# Mutational analysis of a nanobody designed against GlbN

The target is the group 1 truncated hemoglobin GlbN of Mycobacterium tuberculosis.

Target sequence: MGLLSRLRKREPISIYDKIGGHEAIEVVVEDFYVRVLADDQLSAFFSGTNMSRLKGKQVEFFAAALGGPEPYTGAPMKQVHQGRGITMHHFSLVAGHLADALTAAGVPSETITEILGVIAPLAVDVTSGESTTAPV

Starting nanobody, numbered sequentially: EVQLVESGGGLVQAGGSLRLSCAASGFTYDGSATYWYRQAPGKQRVVVASISKGGSAVYSNSVKGRFTISRDNAKNTVYLQMNSLKPEDTAVYYCARPDWVDGRSKLHWGQGTQVTVSS

Modelled complex:
């Protein structure tokens, strides 16, 4: 379903469309992972990871989560992250890097707030079953 | 029309330096970062460095400490100073910058400039 069809049905413009669709998400995901891999508190989680494939799956995920037309074809978030020892502190660092990447791409602050609101509920799916160790 | 024009690529020996330039014109929105990407033969294009409107720089681990991104706002130009070059830095280097018009983004790319680092 394209943007014009959504407007004809009086649907609001999706976050995906607001930020520039697939190309914008690619830019943000690339910048995001540069920041994440440079963070010593996060980089070990990605040791041995095929980053090209991961970035591709993240583009699919963010596009779908933000209301884009593309399906997410990867495994469920809980399954992918289960057993990795990801805490709420790590999730908070990741969200901060995402906000910084969105800011760098020129996304307005109110739209960044919307995006973080979409992402925040995933904390349940991406953190391990252990209690958070550094609630700040 | 919106344009990004790279220059400064070439052949250099390992350990050498090059300075790439990305001259921008025609952008409506000035709040976006400018990105340097590179694409090595047979590989996907990846971000090497970026610089925000305010001058904050971010670098991939593979170039951190060797490359410096900077901007000259008066010339609408972003630079990538590449020092201590290695053969694995051989790639086509692209600059990219989003433009935002009427609440929508369009990503613009330069033509690319070849950097070849001989051993």
């Amino acid at each position: 379903m394209g943007l014009l069809s959504r407007l004809r049905k009086r649907e609001p413009i999706s976050i995906y469309d607001k930020i520039g669709g697939h190309e914008a998400i690619e830019v943000v995901v690339e910048d995001f992972y540069v920041r994440v891999l440079a963070d010593d508190q996060l980089s070990a989680f990605f040791s041995g990871t095929n980053m090209s494939r991961l970035k591709g799956k993240q583009v699919e995920f963010f596009a779908a989560a933000l209301g884009g037309p593309e399906p997410y074809t990867g495994a469920p978030m809980k399954q992918v992250h289960q057993g990795r020892g990801i805490t709420m502190h790590h999730f908070s660092l990741v969200a901060g890097h995402l906000a910084d990447a969105l800011t760098a791409a020129g996304v307005p602050s109110e739209t960044i707030t919307e995006i973080l609101g979409v992402i925040a509920p995933l904390a349940v799916d991406v953190t391990s079953g252990e209690s958070t160790t550094a609630p700040v | 029309e919106v344009q990004l024009v790279e220059s400064g690529g070439g052949l250099v020996q390992a350990g050498g330096s090059l300075r790439l330039s990305c001259a921008a014109s025609g952008f409506t929105y000035d709040g976006s970062a400018t990105y340097w990407y590179r694409q090595a033969p047979g590989k996907q294009r990846v971000v090497v460095a970026s610089i925000s409107k305010g001058g904050s720089a971010v670098y991939s681990n593979s170039v951190k400490g060797r490359f410096t991104i900077s901007r000259d706002n008066a010339k609408n130009t972003v630079y990538l100073q590449m020092n201590s070059l290695k053969p694995e830095d051989t790639a086509v280097y692209y600059c990219a910058r989003p433009d935002w018009v009427d609440g929508r983004s369009k990503l613009h790319w330069g033509q690319g400039t070849q950097v070849t680092v001989s051993s």

Every structure and outcome here reflects a computed prediction of the interface, not a laboratory measurement.

## Step 1. P98F/R104L/L107H

P98F/R104L/L107H is predicted to diminish binding. In the starting nanobody, CDR3 residue P98 rests on target A105, L107 lies against target E23 and V27, and R104 makes only marginal contact. The variant cannot be placed reliably, so the starting sequence remains the working design.

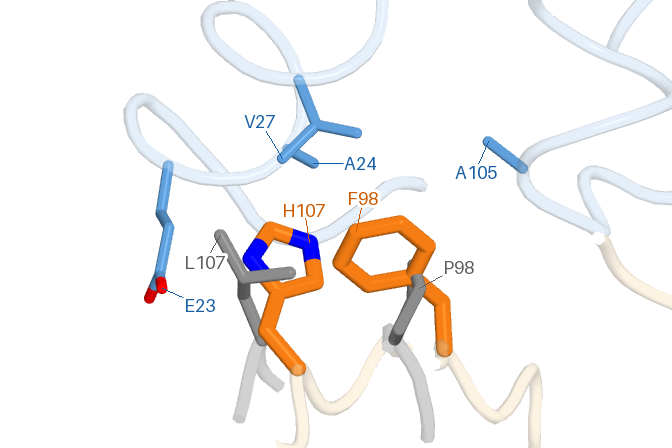
L107H and P98F, with old side chains in gray, new ones in orange, and target E23, A24, V27 and A105 in blue. The close-ups each come from a single predicted structure, whose polar contacts are dashed; the description keeps to bonds found in a majority of the models.

## Step 2. S32T/W100T/S105N

Predicted binding is weaker with S32T/W100T/S105N. Binder W100 covers target K18, I19 and the G106–P108 loop, and hydrogen-bonds to the target A105 backbone. Threonine probably cannot span this surface, but the new pose is uncertain and no mutation is isolated.

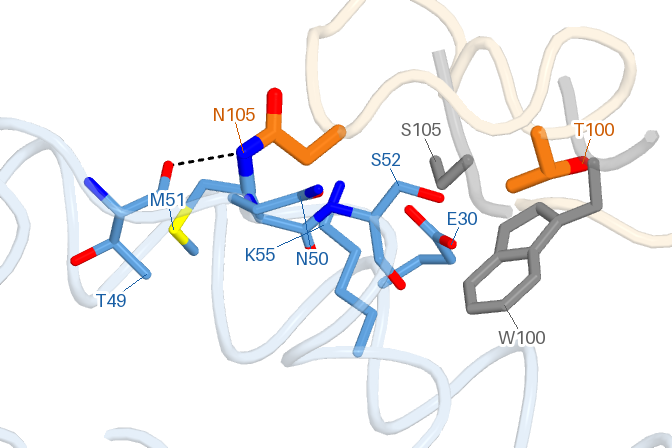
W100T and S105N near target E30, T49–S52 and K55, with the old binder overlaid on the new pose.

## Step 3. Y29I/W100Y/R104H

Y29I/W100Y/R104H gives a predicted loss. Binder Y29, in CDR1, hydrogen-bonds to the target G106 backbone. The mutations remove its hydroxyl and the W100 indole, and no dependable pose shows what replaces their contacts.

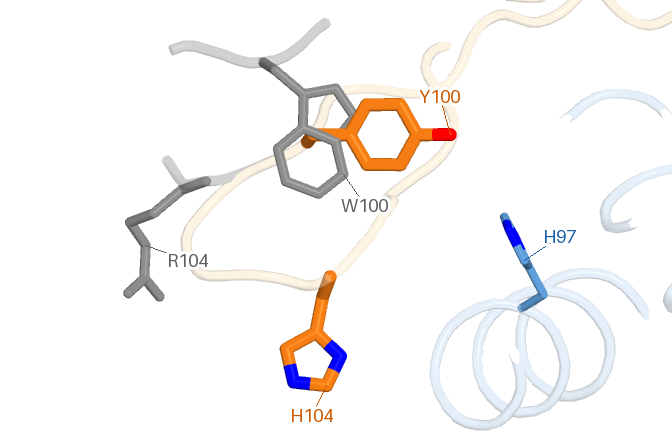
W100Y and R104H near target H97, with the old binder overlaid on the new pose.

## Step 4. Y29A/A33V/L107H

Y29A/A33V/L107H is predicted to diminish binding. Binder A33, in CDR1, sits against target A104, their backbones hydrogen-bonded. Valine might crowd this approach, and histidine might suit target V27 less than leucine does, but the unresolved pose leaves both ideas open.

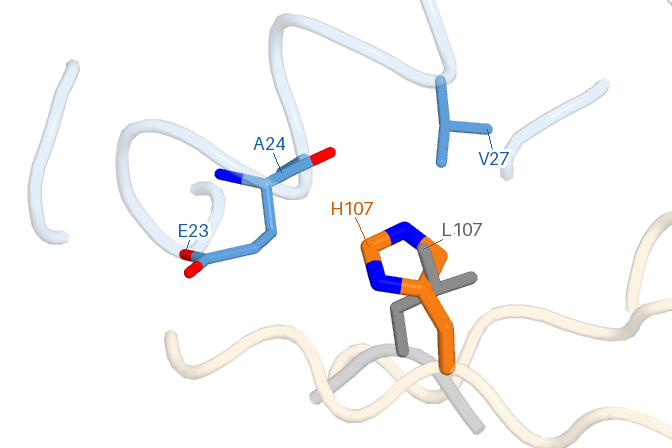
L107H beside target E23, A24 and V27.

## Step 5. G54D/W100I/S105N

A predicted loss follows G54D/W100I/S105N. Binder G54, in CDR2, has no consistent partner, whereas W100 and S105 both touch target I19. Disturbing that pair is a plausible cause, although the variant's placement is unreliable.

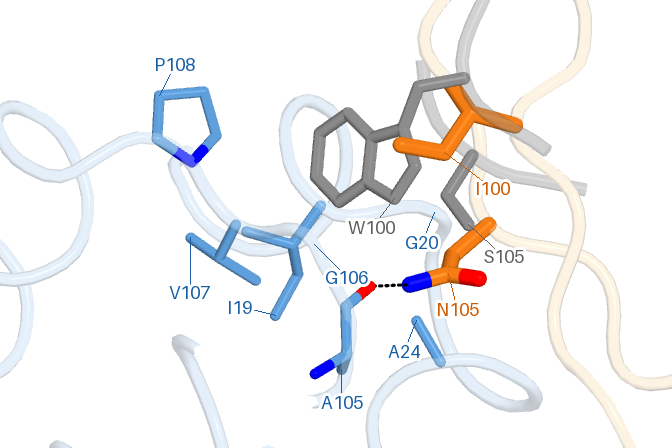
W100I and S105N beside target I19, G20, A24 and A105–P108.

## Step 6. A33W/W100Y/G103Q

With A33W/W100Y/G103Q, predicted binding is weaker. Besides replacing W100, the mutations enlarge binder A33, which abuts target A104, and G103, which grazes target K18. Crowding is possible, but the new contacts are uncertain.

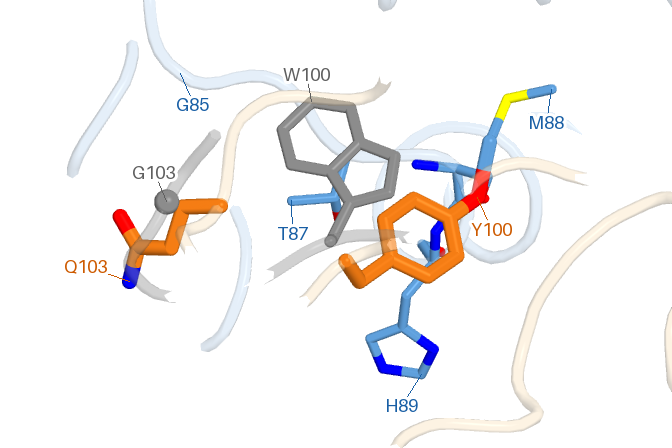
W100Y and G103Q near target G85 and T87–H89, with the old binder overlaid on the new pose.

## Step 7. R104V

R104V leaves predicted binding essentially unchanged and is not retained. Binder R104 only brushes target I13, D17 and K18, suggesting that it contributes little here, though the variant lacks a reliable pose.

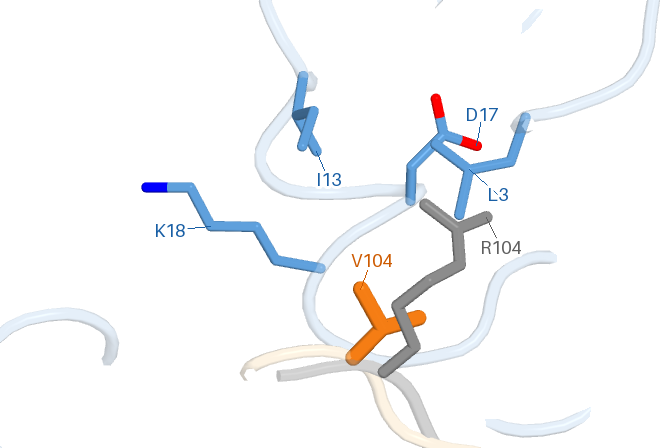
R104V beside target L3, I13, D17 and K18.

## Step 8. A33F

A33F alone produces a predicted loss. The new pose is uncertain, but a phenyl ring may not fit where binder A33 meets target A104, consistent with the losses involving valine and tryptophan here.

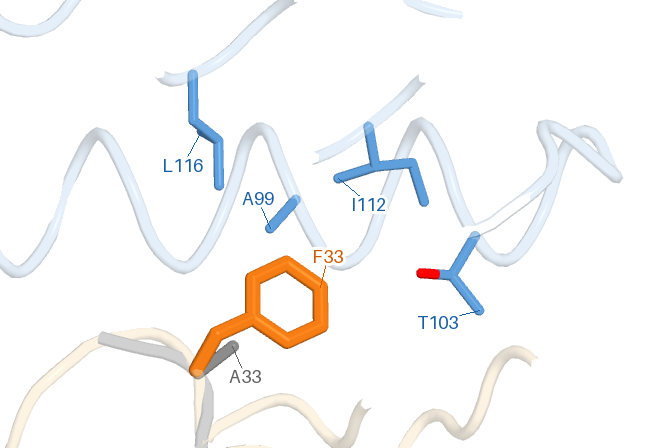
A33F near target A99, T103, I112 and L116, with the old binder overlaid on the new pose.

## Step 9. S32G/V58I/W100R

S32G/V58I/W100R is predicted to boost binding greatly and becomes the working design. In CDR2, the larger I58 reaches target V34 as well as R35. Binder G32 remains peripheral, and R100 keeps only the contact with target P108.

Binder Y35 and S105 gain hydrogen bonds to the backbones of target A104 and G106, respectively, while Y29 and N61 lose theirs to target G106 and L37. The gain may reflect this broader resettling and cannot be assigned to one mutation.

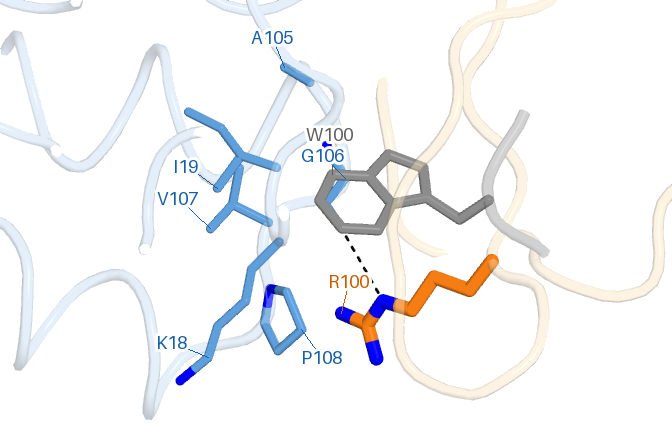
W100R beside target K18, I19 and A105–P108.

## Step 10. I58V/P98F/S105L

Predicted binding is much weaker with I58V/P98F/S105L. Binder V58 keeps the same partners, F98 reaches target A24 and V27, and L105 spreads over target A105–V107. However, the hydrogen bonds newly gained by S105 and Y35 disappear, and L107 leaves target V27. These losses may outweigh the added nonpolar contact.

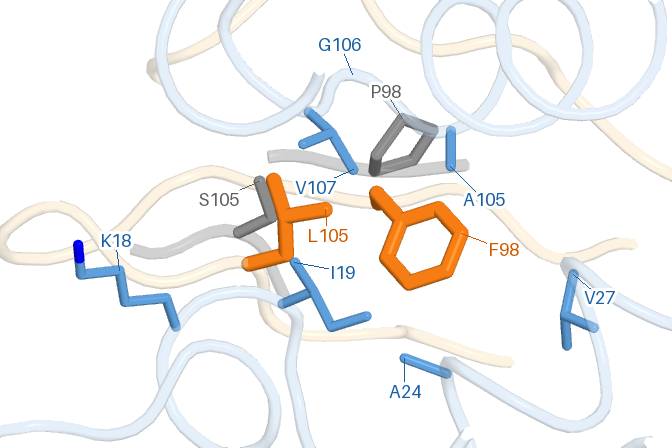
S105L and P98F beside target K18, I19, A24, V27 and A105–V107.

## Step 11. R104D

R104D causes a large predicted loss. In the working design, R104 lies against target I13. Aspartate is shorter and could be repelled by nearby target D17, a tentative explanation given the unreliable new pose.

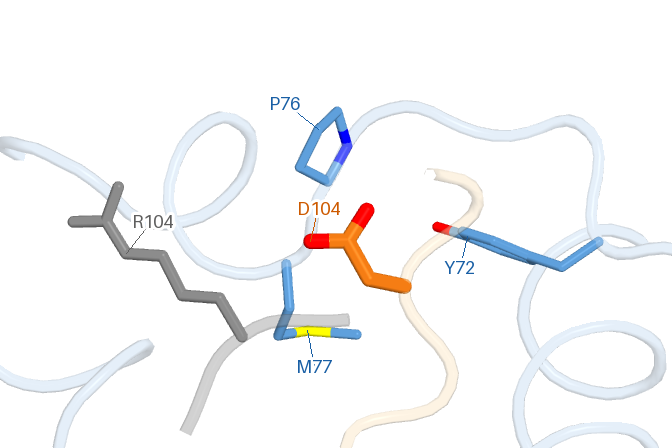
R104D near target Y72, P76 and M77, with the old binder overlaid on the new pose.

## Step 12. G32S/R100W/R104V

G32S/R100W/R104V is predicted to diminish binding sharply. It replaces the binder arginines that touch target P108 and I13. The variant has no trustworthy placement, so contacts cannot explain the size of the loss.

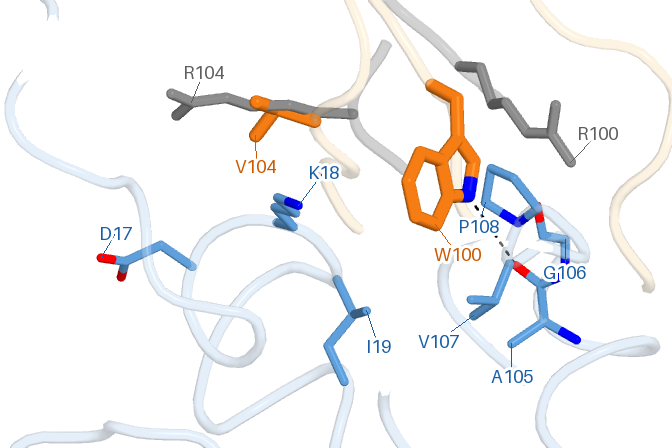
R100W and R104V beside target D17–I19 and A105–P108.

## Step 13. P98F/R100W/R104V

P98F/R100W/R104V yields a slight predicted gain and is carried forward. Binder F98 extends to target A24 and V27, while W100 recovers its broad footprint and its hydrogen bond to the target A105 backbone. V104 makes only glancing contact. The aromatic packing may be partly offset by the loss of hydrogen bonds from binder Y35 to target A104 and from S105 to target G106.

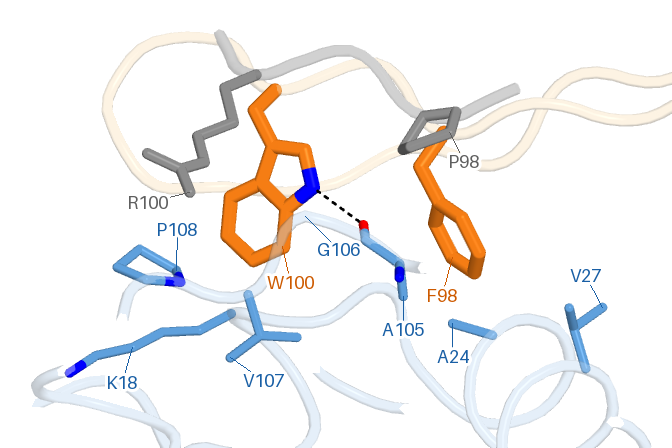
R100W and P98F beside target K18, A24, V27 and A105–P108.

## Step 14. I58V/D102G/V104R

Predicted binding is weaker after I58V/D102G/V104R. Binder V58 still meets target V34 and R35, position 102 still lacks a steady partner, and R104 is peripheral. The cause may be indirect: framework Y37 loses contact with target E30, V47 loses its backbone hydrogen bond to that residue, and the W100 hydrogen bond shifts to target G106.

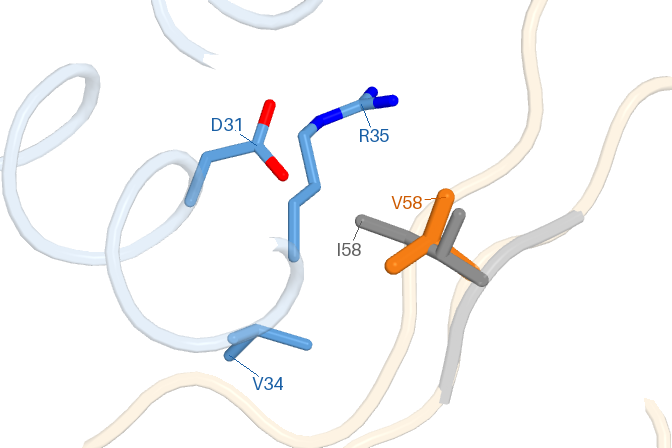
I58V beside target D31, V34 and R35.

## Step 15. W100Y

W100Y brings a large predicted loss. Of tryptophan's partners, tyrosine keeps only target P108, and the hydrogen bond to target A105 is gone. Its smaller ring apparently cannot stand in for the indole here. Since R100 has equally limited contact in step 9, the requirement probably depends on the surrounding sequence.

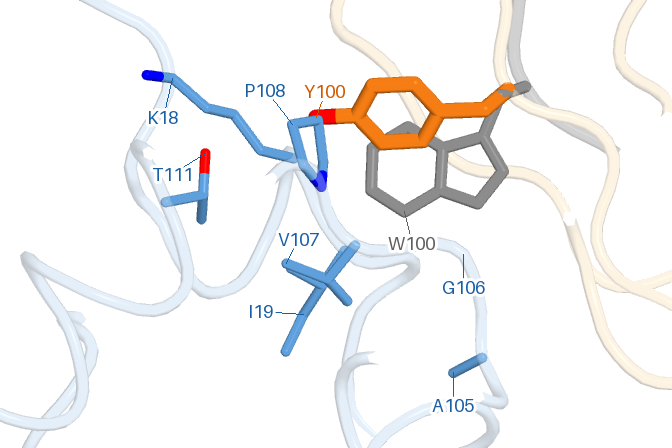
W100Y beside target K18, I19, A105–P108 and T111.

## Step 16. G32S

Predicted binding is stronger with G32S, which joins the working design. Binder S32 only skims target A104–G106, and Y29 loses contact with target G106, so the contacts do not explain the gain. Serine may restrain CDR1 more than glycine, although steps 9 and 12 caution against assuming a benefit in every background.

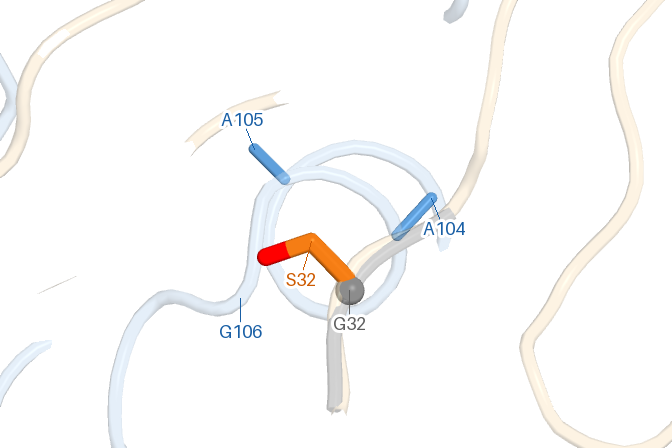
G32S beside target A104, A105 and G106.

## Step 17. W100F

W100F is predicted to diminish binding substantially. Binder F100 still touches target G106 and P108 but loses I19 and V107, and it has no ring NH to donate to the target A105 backbone. New hydrogen bonds from binder Y29 and S32 apparently fail to compensate.

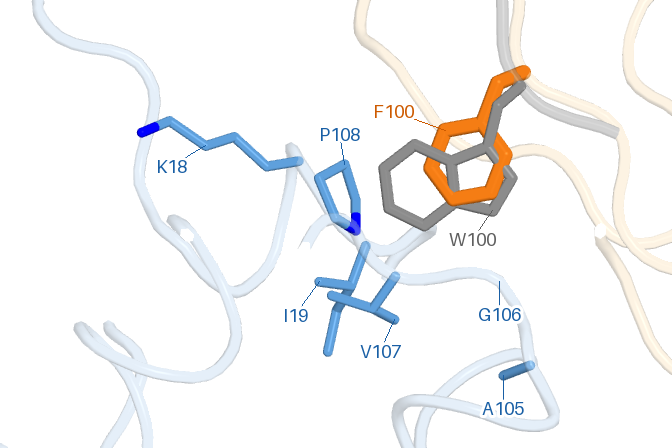
W100F beside target K18, I19 and A105–P108.

## Final design and interface preferences

The best design comes from step 16 and carries V58I/P98F/R104V, with positions 32 and 100 back to their original residues. Its predicted binding is far stronger than at the start, and its interface is modelled with confidence.

Final sequence: EVQLVESGGGLVQAGGSLRLSCAASGFTYDGSATYWYRQAPGKQRVVVASISKGGSAIYSNSVKGRFTISRDNAKNTVYLQMNSLKPEDTAVYYCARFDWVDGVSKLHWGQGTQVTVSS

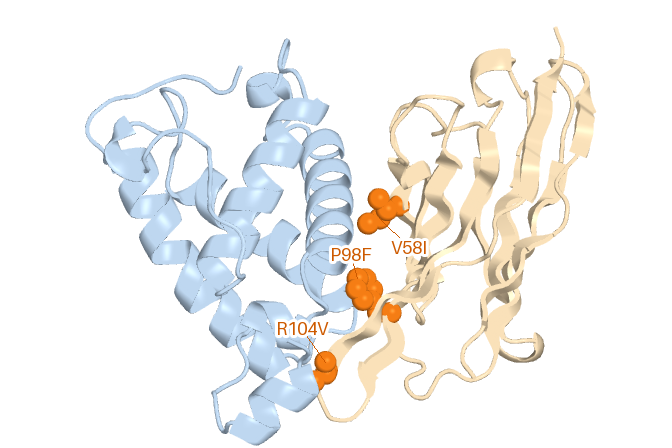
The final complex, with the target in pale blue, the binder in pale orange and the V58I/P98F/R104V side chains as orange spheres.

The predictions favor aromatic CDR3 residues against the target's nonpolar surfaces. Binder W100 bridges target I19 and the G106–P108 loop while hydrogen-bonding to the A105 backbone. Binder F98 covers target A24, V27 and A105. It is the only difference between the final design and the poorly performing step 12 variant, which supports its value here, though it does not rescue the combinations in steps 1 and 10.

Around this core, the favored binder has a small A33 against target A104 and a small, polar S105 bonded to the target K18 and I19 backbones. Aliphatic I58 meets target V34 and R35, and L107 meets target E23 and V27, although positions 58, 105 and 107 are never mutated alone. Binder Y35 and framework Y37, V47 and W109 complete the interface along the target helix from E23 to D31.

The predictions disfavor bulk at binder position 33, aspartate at 104, and tyrosine or phenylalanine in place of W100. They also favor judging each mutation in its current background, since the same substitution can accompany a gain in one combination and a loss in another.